The binder, a nanobody, covers a surface of a PqqD family protein from Betaproteobacteria where strands run alongside helices. The patch is largely hydrophobic but includes acidic side chains.

Target sequence: MKSAKLKLRPHVRLETDAEGKGGMMLDTQSGTICACNESAWASLKALKRGADADALAKGLTTIFEVDPDTARKDVLALVGELQLMDLLEQK

Starting nanobody: EVQLVESGGGLVQAGESLRLSCAASGSLFMILEMGWYRQPPGKQREGVAAININGDIVYAESVKGRFAISKANAKNTVYLQMNSLRPEDTAVYYCKVATPNFSYWGQGTQVTVSS

Predicted starting complex, target first:
């Protein structure tokens, strides 16, 4: 299975709540703001540094105790959203 | 994926109030907006109210002044306070959660307003 390394574009900002475990994703070019649950926020932070989809799914399974099939589906859905918004670096 | 749990529907008389609630949950999700739609008997589903992360609110004209949408702090939960109910408000009410590119729907809760 081929796993491409995925990375958020620099104009994507991640804002954490000091009291919470989640955060917000801000696309500074479009102005779009999303509230993220804890696992989504952790996944976006990893994508800020660069990560492949398999690594993100493993994180959900091990850290957040998400069922492996659900983890894979949800990571692919997240990546698909980011791709449609053009928020991932091109290669 | 996002899962939605709705509650609060029922049978009431005209002029009475109901409060619907809907909580979003799931292993991994981002939310742009939450809202309520309804489907009256024999009609198409129509928008009722929506609230985005910033707290901006939109209402259908038919419910302005009678319905109020709100959200709970940091809970990904949306409420619809329905006051001064009328028989024409009878419908199945659906919670909707929007991500940037997709929509997720609840199974619906019946609201019946008798005259």
């Amino acid at each position: 299975m081929k796993s491409a390394k995925l990375k958020l574009r620099p104009h994507v900002r991640l804002e954490t709540d000091a009291e919470g475990k989640g955060g917000m994703m801000l696309d500074t070019q479009s102005g779009t703001i999303c509230a993220c649950n804890e696992s989504a926020w952790a996944s976006l932070k990893a994508l800020k540094r660069g990560a492949d989809a398999d690594a993100l799914a493993k994180g959900l399974t091990t850290i957040f105790e998400v069922d492996p099939d659900t983890a894979r589906k949800d990571v692919l859905a997240l990546v698909g959203e980011l791709q449609l918004m053009d928020l991932l670096e091109q290669k | 994926e996002v899962q939605l749990v709705e509650s609060g529907g029922g049978l009431v008389q005209a002029g009475e109030s109901l409060r619907l609630s809907c909580a979003a949950s799931g292993s991994l999700f981002m939310i742009l907006e939450m809202g309520w739609y309804r489907q009256p008997p024999g009609k198409q589903r129509e928008g009722v109210a929506a609230i985005n992360i910033n707290g901006d609110i939109v209402y259908a004209e038919s419910v302005k002044g009678r319905f109020a949408i709100s959200k709970a702090n940091a809970k990904n939960t949306v409420y619809l306070q329905m006051n001064s109910l009328r028989p024409e408000d009878t419908a199945v009410y659906y919670c909707k959660v929007a991500t940037p590119n997709f929509s997720y729907w609840g199974q619906g809760t019946q609201v019946t307003v008798s005259s």

Residues are numbered sequentially along each chain, without an antibody scheme, and all edits are in the binder. Every structure is a computed model, and every binding outcome is a prediction drawn from such models.

At the start, the binder's CDR1 loop hydrogen bonds through its backbone to target Ala35 and Asn37, while its Leu28 and Met30 rest on hydrophobic residues. CDR2 touches the target strand at Ile33 and Ala35, and CDR3 meets the helix bearing target Glu81, Leu84 and Met85.

## Variant 1: positions 27 and 102

For p.Ser27Gln + p.Phe102Ala, predicted affinity is lower than for the starting design. Ser27 in CDR1 hydrogen bonds to target Asp74, and Phe102 in CDR3 lies against target Glu81 and Leu84. The variant cannot be placed reliably, so neither the longer glutamine nor the missing ring can be singled out.

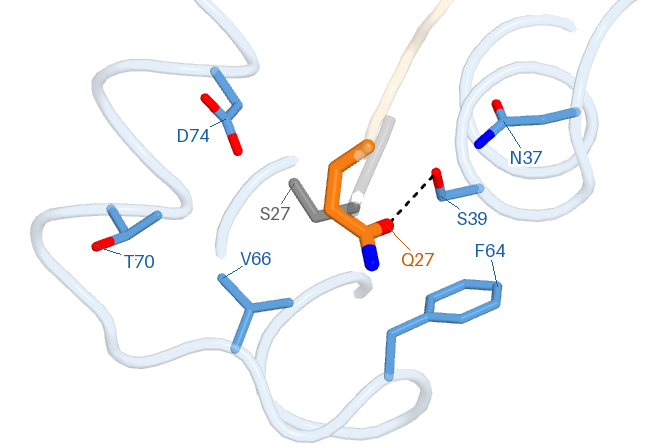
The p.Ser27Gln site near target Asn37, Ser39 and Asp74, with old side chains in gray, new ones in orange and target residues in blue. In every panel, a dashed line is a polar contact in that particular model; a bond that most other predictions lack is treated as absent in the text.

## Variant 2: positions 32 and 99

The predicted outcome for p.Leu32Phe + p.Thr99Ile, again compared with the start, is a loss. Leu32 in CDR1 contacts target Cys34, and Thr99 in CDR3 hydrogen bonds to target Glu81. Isoleucine cannot make that bond and phenylalanine needs more room, but no dependable model shows whether either matters.

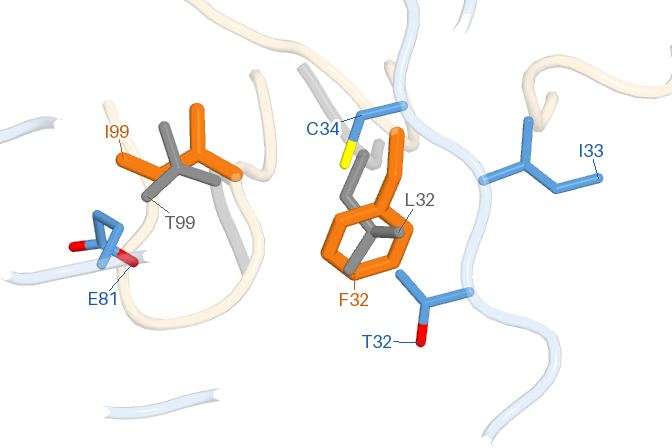
The edits p.Leu32Phe + p.Thr99Ile with target Thr32, Ile33, Cys34 and Glu81.

## Variant 3: positions 29 and 30

The predicted effect of p.Phe29His + p.Met30Phe is stronger binding. Phe29 contacts only target Asn37. His29 keeps the backbone pairing with it, lies against target Ala40, Ala77 and Leu78, and hydrogen bonds to target Asp74 and Glu81. Phe30 retains methionine's contacts with target Met25, Cys34, Cys36 and Leu78, adding Leu44, Glu81 and Leu82.

A polar ring between the acids and a hydrophobic ring in the pocket plausibly both help, although binder Glu1 and Gly26 lose their backbone bonds to the target. Both edits are carried forward.

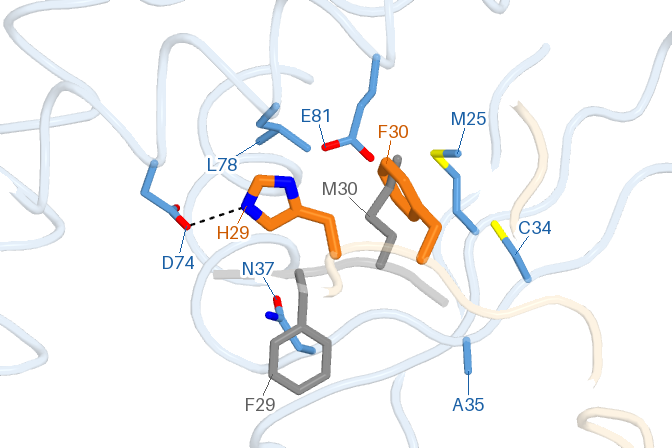
The edits p.Phe29His + p.Met30Phe among target Met25, Cys34, Asn37, Asp74, Leu78 and Glu81.

## Variant 4: positions 100 and 101

With p.Pro100Tyr + p.Asn101Asp, the predicted binding outlook against the best design so far is strongly negative. In CDR3, Pro100 sits on target Cys34 and Met85, while Asn101 touches target Leu84 and hydrogen bonds to the Glu81 backbone. No reliable complex emerges. Tyrosine may crowd the site, and aspartate would trade a hydrogen-bond donor for a negative charge near an acid.

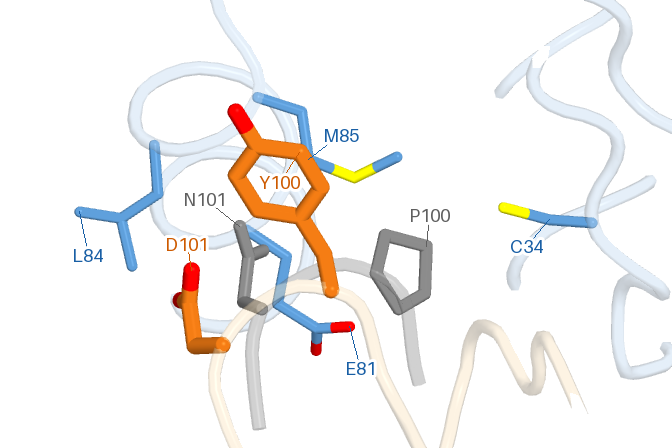
The edits p.Pro100Tyr + p.Asn101Asp with target Cys34, Glu81, Leu84 and Met85.

## Variant 5: positions 27 and 53

Swapping in p.Ser27Leu + p.Ile53Leu gives a binder predicted to bind much like the best design so far. Leu27 rests against target Asp74 where serine formed a hydrogen bond. Leu53 in CDR2 keeps target Met24, Ile33 and Cys34 but loses Ala35. Both sites appear to tolerate these changes, and neither edit is kept.

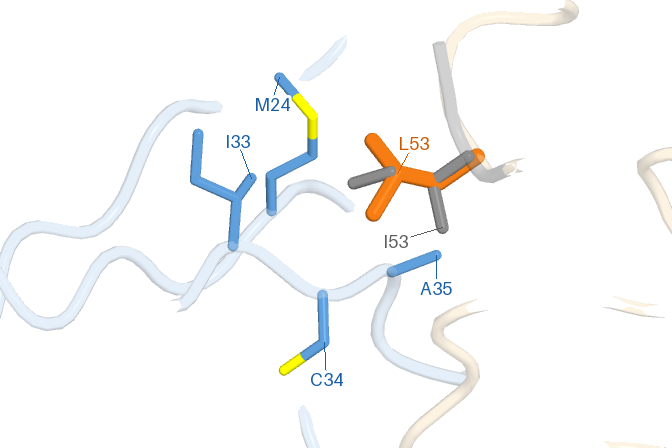
The edit p.Ile53Leu beside target Met24, Ile33, Cys34 and Ala35.

## Variant 6: positions 28 and 29

For p.Leu28Ile + p.His29Lys, predicted affinity is lower than for the best design so far. The binder settles in a different orientation, with position 28 losing its backbone bond to target Asn37. Lys29 touches only target Leu84, abandoning histidine's bonds to target Asn37, Asp74 and Glu81. Positive charge alone seems a poor substitute for the ring.

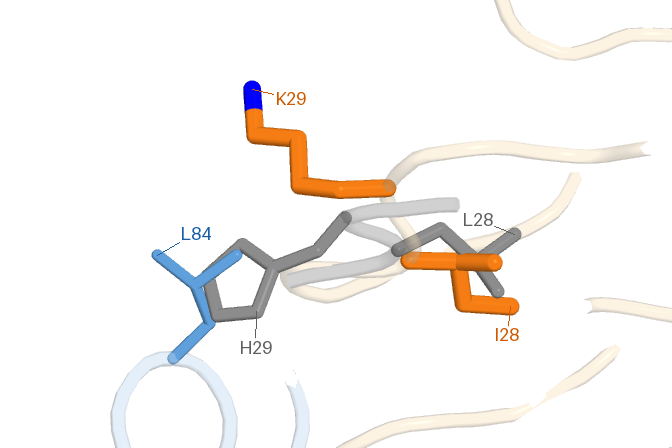
The edits p.Leu28Ile + p.His29Lys near target Leu84, with the old binder laid onto the new pose.

## Variant 7: positions 28 and 32

The computed outcome for p.Leu28Ile + p.Leu32Ile, relative to the best design so far, is a gain. Ile28 keeps the backbone bond to target Asn37. Ile32 only grazes target Thr32, Ile33 and Cys34, whereas leucine sat against Cys34, and binder Ser27 loses its bond to target Asp74. These contacts do not explain the gain, though beta-branched side chains may favor the loop's bound shape. Both edits are retained.

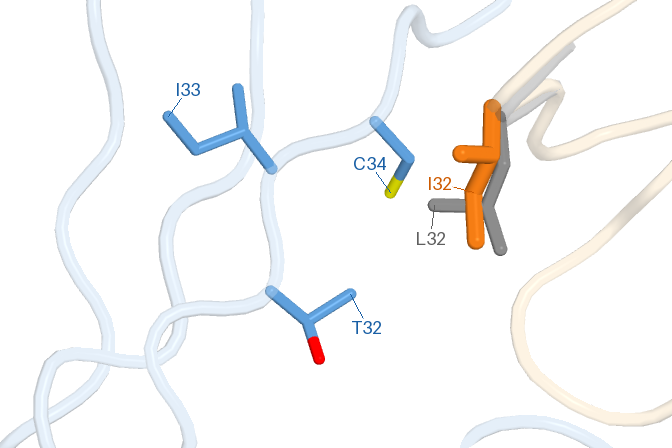
The edit p.Leu32Ile alongside target Thr32, Ile33 and Cys34.

## Variant 8: positions 27 and 53

The expected effect of p.Ser27Asp + p.Ile53Arg is much weaker binding. Ser27 now hydrogen bonds to target Asn37, and Ile53 covers target Met24, Ile33, Cys34 and Ala35. The variant has no trustworthy placement. Since leucines are tolerated at both sites, charge may be the difficulty, with aspartate near target Asp74 and arginine over a hydrophobic patch.

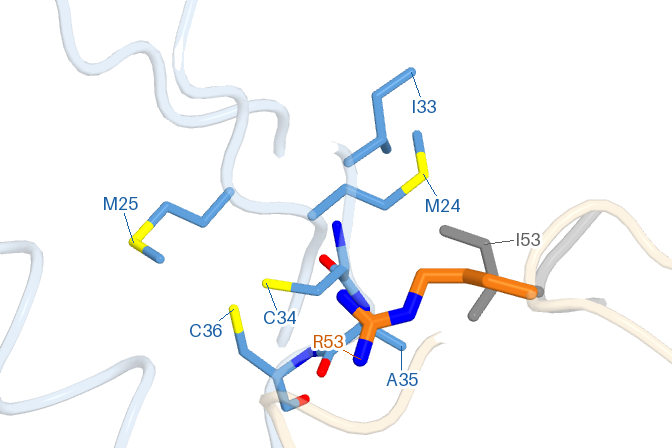
The edit p.Ile53Arg near target Met24, Ile33, Cys34 and Ala35, with the variant laid onto the earlier design's pose.

## Variant 9: positions 28 and 31

With p.Ile28Ala + p.Ile31Val, the predicted binding outlook is negative. Both CDR1 residues keep their backbone bonds, position 28 to target Asn37 and position 31 to target Ala35. The contacts therefore leave the loss unexplained, although smaller side chains might support the loop less well.

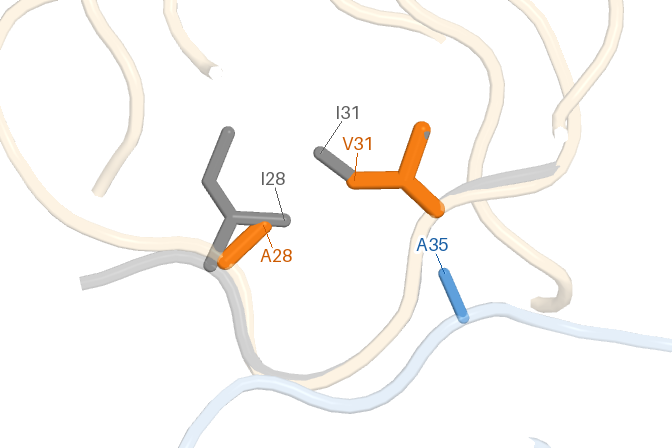
The edits p.Ile28Ala + p.Ile31Val with target Ala35.

## Variant 10: positions 30 and 32

Swapping in p.Phe30Tyr + p.Ile32Val is predicted to yield a weaker binder. The binder shifts, leaving Tyr30 against target Glu81 and Leu84, outside the pocket that phenylalanine fills. Val32 loses even isoleucine's light contact with the strand. The cost of burying a hydroxyl among hydrophobic residues could account for the move.

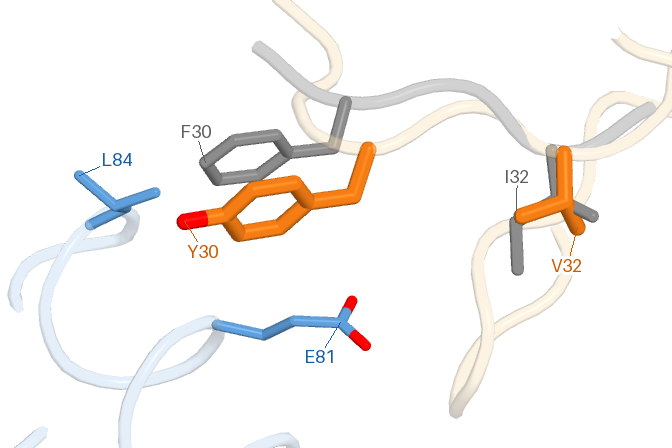
The edits p.Phe30Tyr + p.Ile32Val near target Glu81 and Leu84, with the old binder laid onto the new pose.

## Variant 11: positions 29 and 101

For p.His29Val + p.Asn101Tyr, predicted affinity is far below that of the best design so far. No credible complex forms. Valine cannot supply histidine's bonds to target Asp74 and Glu81, and tyrosine may be too large to bond to the target Glu81 backbone as asparagine does.

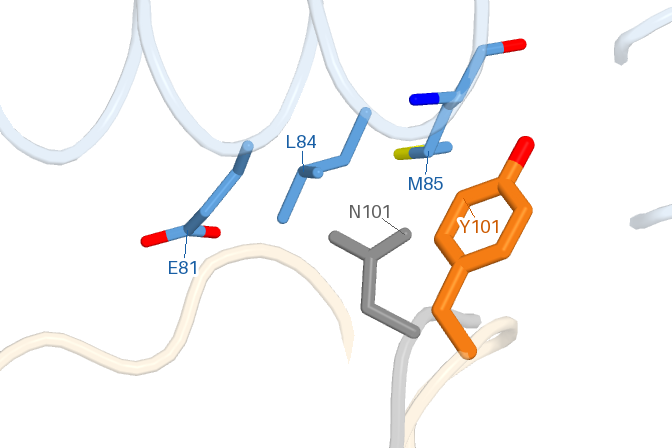
The edit p.Asn101Tyr near target Glu81, Leu84 and Met85, with the variant laid onto the earlier design's pose.

## Variant 12: positions 29 and 101

The predicted outcome for p.His29Tyr + p.Asn101Ala is a large loss. The binding mode is again unresolved. Alanine removes the amide that reaches the target Glu81 backbone, so trouble at position 101 may go beyond bulk, but the larger ring replacing histidine between the target's acids could equally be responsible.

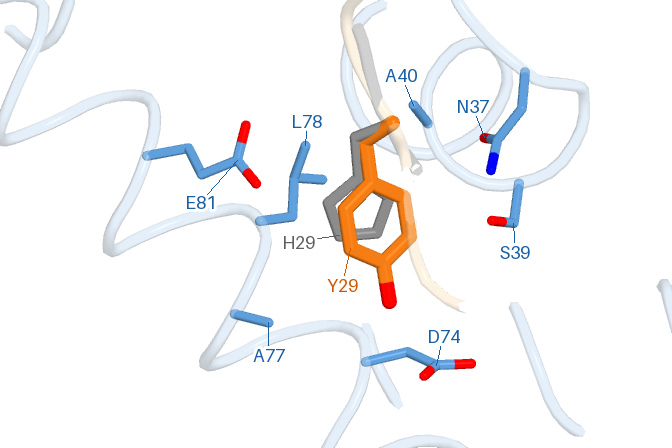
The edit p.His29Tyr with target Asn37, Ala40, Asp74, Ala77, Leu78 and Glu81.

## Variant 13: positions 29 and 53

The computed effect of p.His29Asn + p.Ile53Leu is weaker binding. Asn29 hydrogen bonds to target Asn37 and Glu81 and still touches Ala40 and Leu78, but no longer reaches Asp74 or Ala77. Leu53 again loses target Ala35. Because Leu53 is tolerated in variant 5, the failure to bridge both acids is the more probable cause.

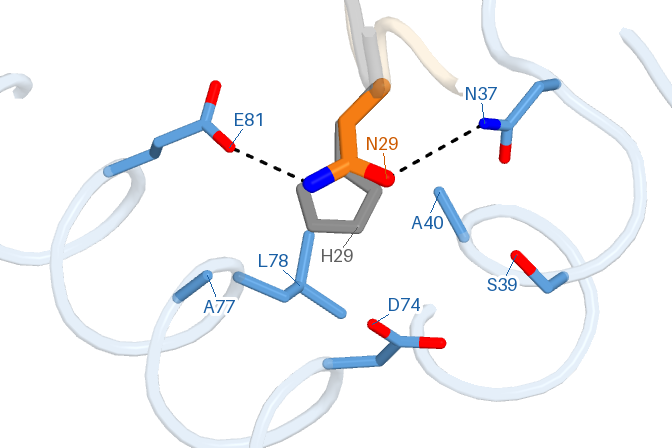
The edit p.His29Asn with target Asn37, Ala40, Asp74, Leu78 and Glu81.

## Variant 14: positions 54 and 99

With p.Asn54Gln + p.Thr99Ala, the predicted binding outlook is positive. In CDR2, Asn54 brushes target Met24, and Gln54 brushes target Ile33 instead. Thr99 no longer has a stable target contact in the best design so far, and Ala99 makes none. Binder Ile32 now settles against target Thr32, suggesting an indirect effect, but the contacts explain little. Both edits are carried forward.

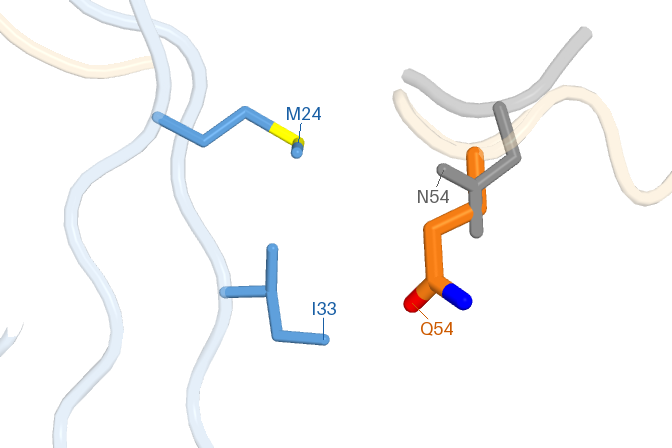
The edit p.Asn54Gln near target Met24 and Ile33.

## Variant 15: positions 28 and 32

Swapping in p.Ile28Tyr + p.Ile32Val is expected to give a weaker binder than the best design so far. Tyr28 keeps the backbone bond to target Asn37 without adding contacts. The shorter Val32 only skims the strand where isoleucine rests on target Thr32, and binder Ser27 loses its bond to target Asn37. Either loosening could contribute.

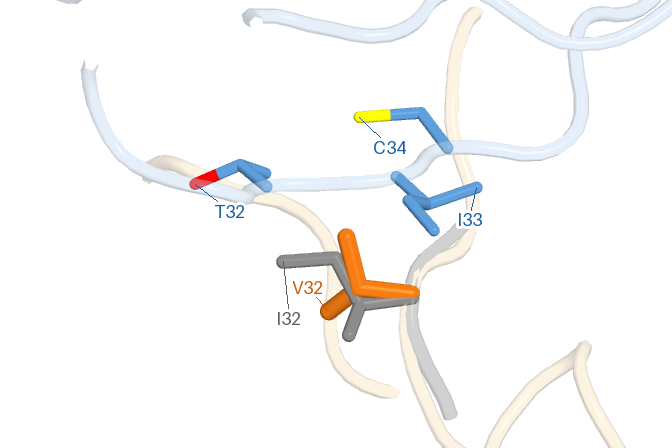
The edit p.Ile32Val alongside target Thr32, Ile33 and Cys34.

## Variant 16: positions 31 and 100

For p.Ile31Val + p.Pro100Tyr, predicted affinity is much lower than for the best design so far. Val31 preserves the backbone pairing with target Ala35. Tyr100 keeps target Met85 but exchanges Cys34 for Thr32, and binder Asn101 loses its hold on target Glu81 and Leu84. New contacts from binder Phe30, Ile32 and Phe102 do not compensate. Tyrosine probably displaces CDR3, though Val31 also appears in variant 9, another predicted loss.

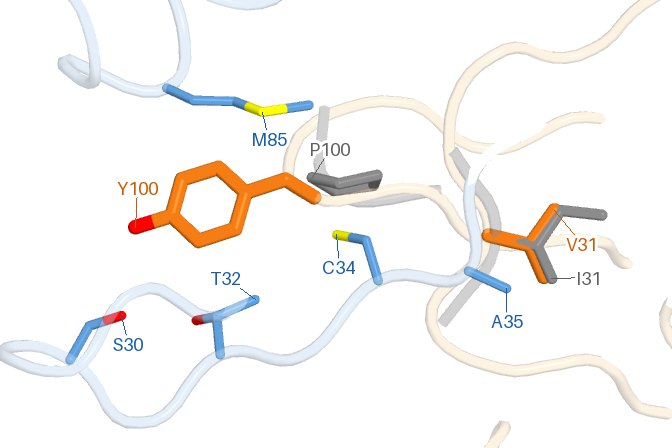
The edits p.Ile31Val + p.Pro100Tyr with target Thr32, Cys34, Ala35 and Met85.

## Variant 17: positions 29 and 30

The computed outcome for p.His29Tyr + p.Phe30Met is a large loss. Tyr29 still bonds to target Asn37 and Asp74 but loses Leu78 and Glu81. Met30 stays in the pocket without reaching target Cys36 or Leu44, and binder Ser27 loses its bond to target Asn37. The pair seems to weaken both the bridge between the acids and the filling of the pocket.

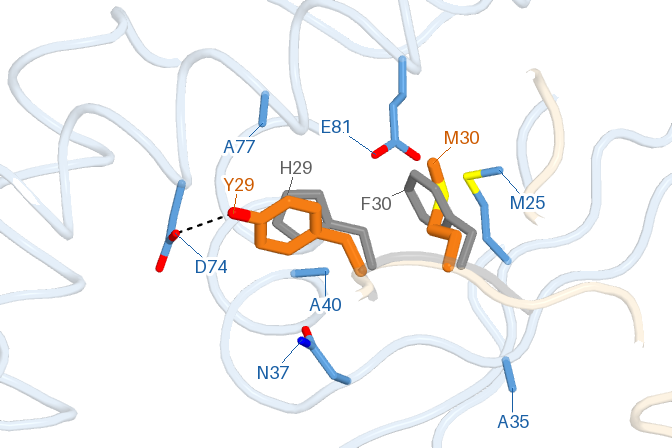
The edits p.His29Tyr + p.Phe30Met among target Met25, Asn37, Ala40, Asp74 and Glu81.

## Variant 18: positions 27 and 31

The predicted effect of p.Ser27Leu + p.Ile31Arg is much weaker binding. Ser27 bonds to target Asn37 and Ile31 pairs with the target Ala35 backbone, whereas the variant cannot be positioned with confidence. Leu27 is tolerated in variant 5, albeit in an earlier design, so suspicion falls on the long, charged arginine beside the hydrophobic strand.

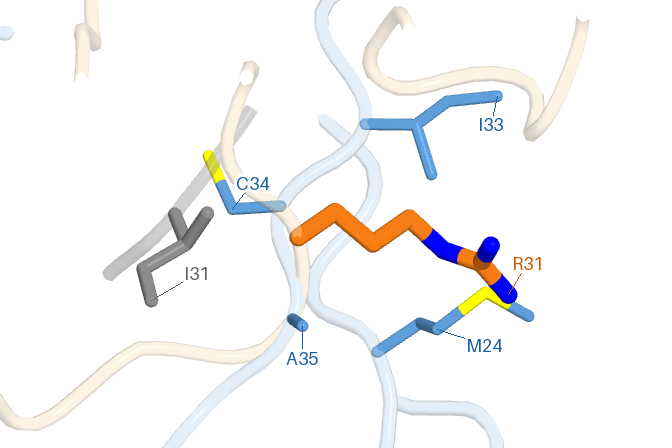
The edit p.Ile31Arg near target Met24, Ile33, Cys34 and Ala35, with the variant laid onto the earlier design's pose.

## Final design

Variant 14 is the best overall, carrying p.Leu28Ile + p.Phe29His + p.Met30Phe + p.Leu32Ile + p.Asn54Gln + p.Thr99Ala. It is predicted to bind far better than the start, with moderate confidence in the modeled interface.

Final sequence: EVQLVESGGGLVQAGESLRLSCAASGSIHFIIEMGWYRQPPGKQREGVAAINIQGDIVYAESVKGRFAISKANAKNTVYLQMNSLRPEDTAVYYCKVAAPNFSYWGQGTQVTVSS

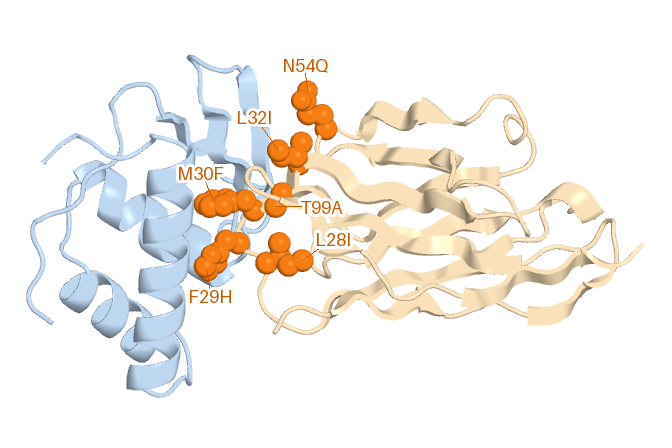
The final complex, with the target in pale blue, the binder in pale orange and side chains that differ from the start as orange spheres.

## What the target favors

The predictions favor an interface carried by CDR1, whose backbone at positions 28, 29 and 31 bonds to target Asn37 and Ala35. Histidine at 29 bridges target Asp74 and Glu81, and phenylalanine at 30 fills the pocket lined by target Met25, Cys34, Cys36, Leu44, Leu78 and Leu82. Isoleucine is preferred at binder positions 28, 31 and 32, and isoleucine or leucine suits 53. In CDR3, compact Pro100 covers target Cys34 and Met85 while Asn101 bonds to the target Glu81 backbone. Gln54 and Ala99 are favored together, for unclear reasons.

Edits are tested only in pairs, so individual assignments remain inferences. The predictions weigh against replacing His29 or Asn101, adding a hydroxyl at 30, shortening the CDR1 isoleucines, putting tyrosine at 100, and placing arginine against the hydrophobic strand or aspartate near the target's acids.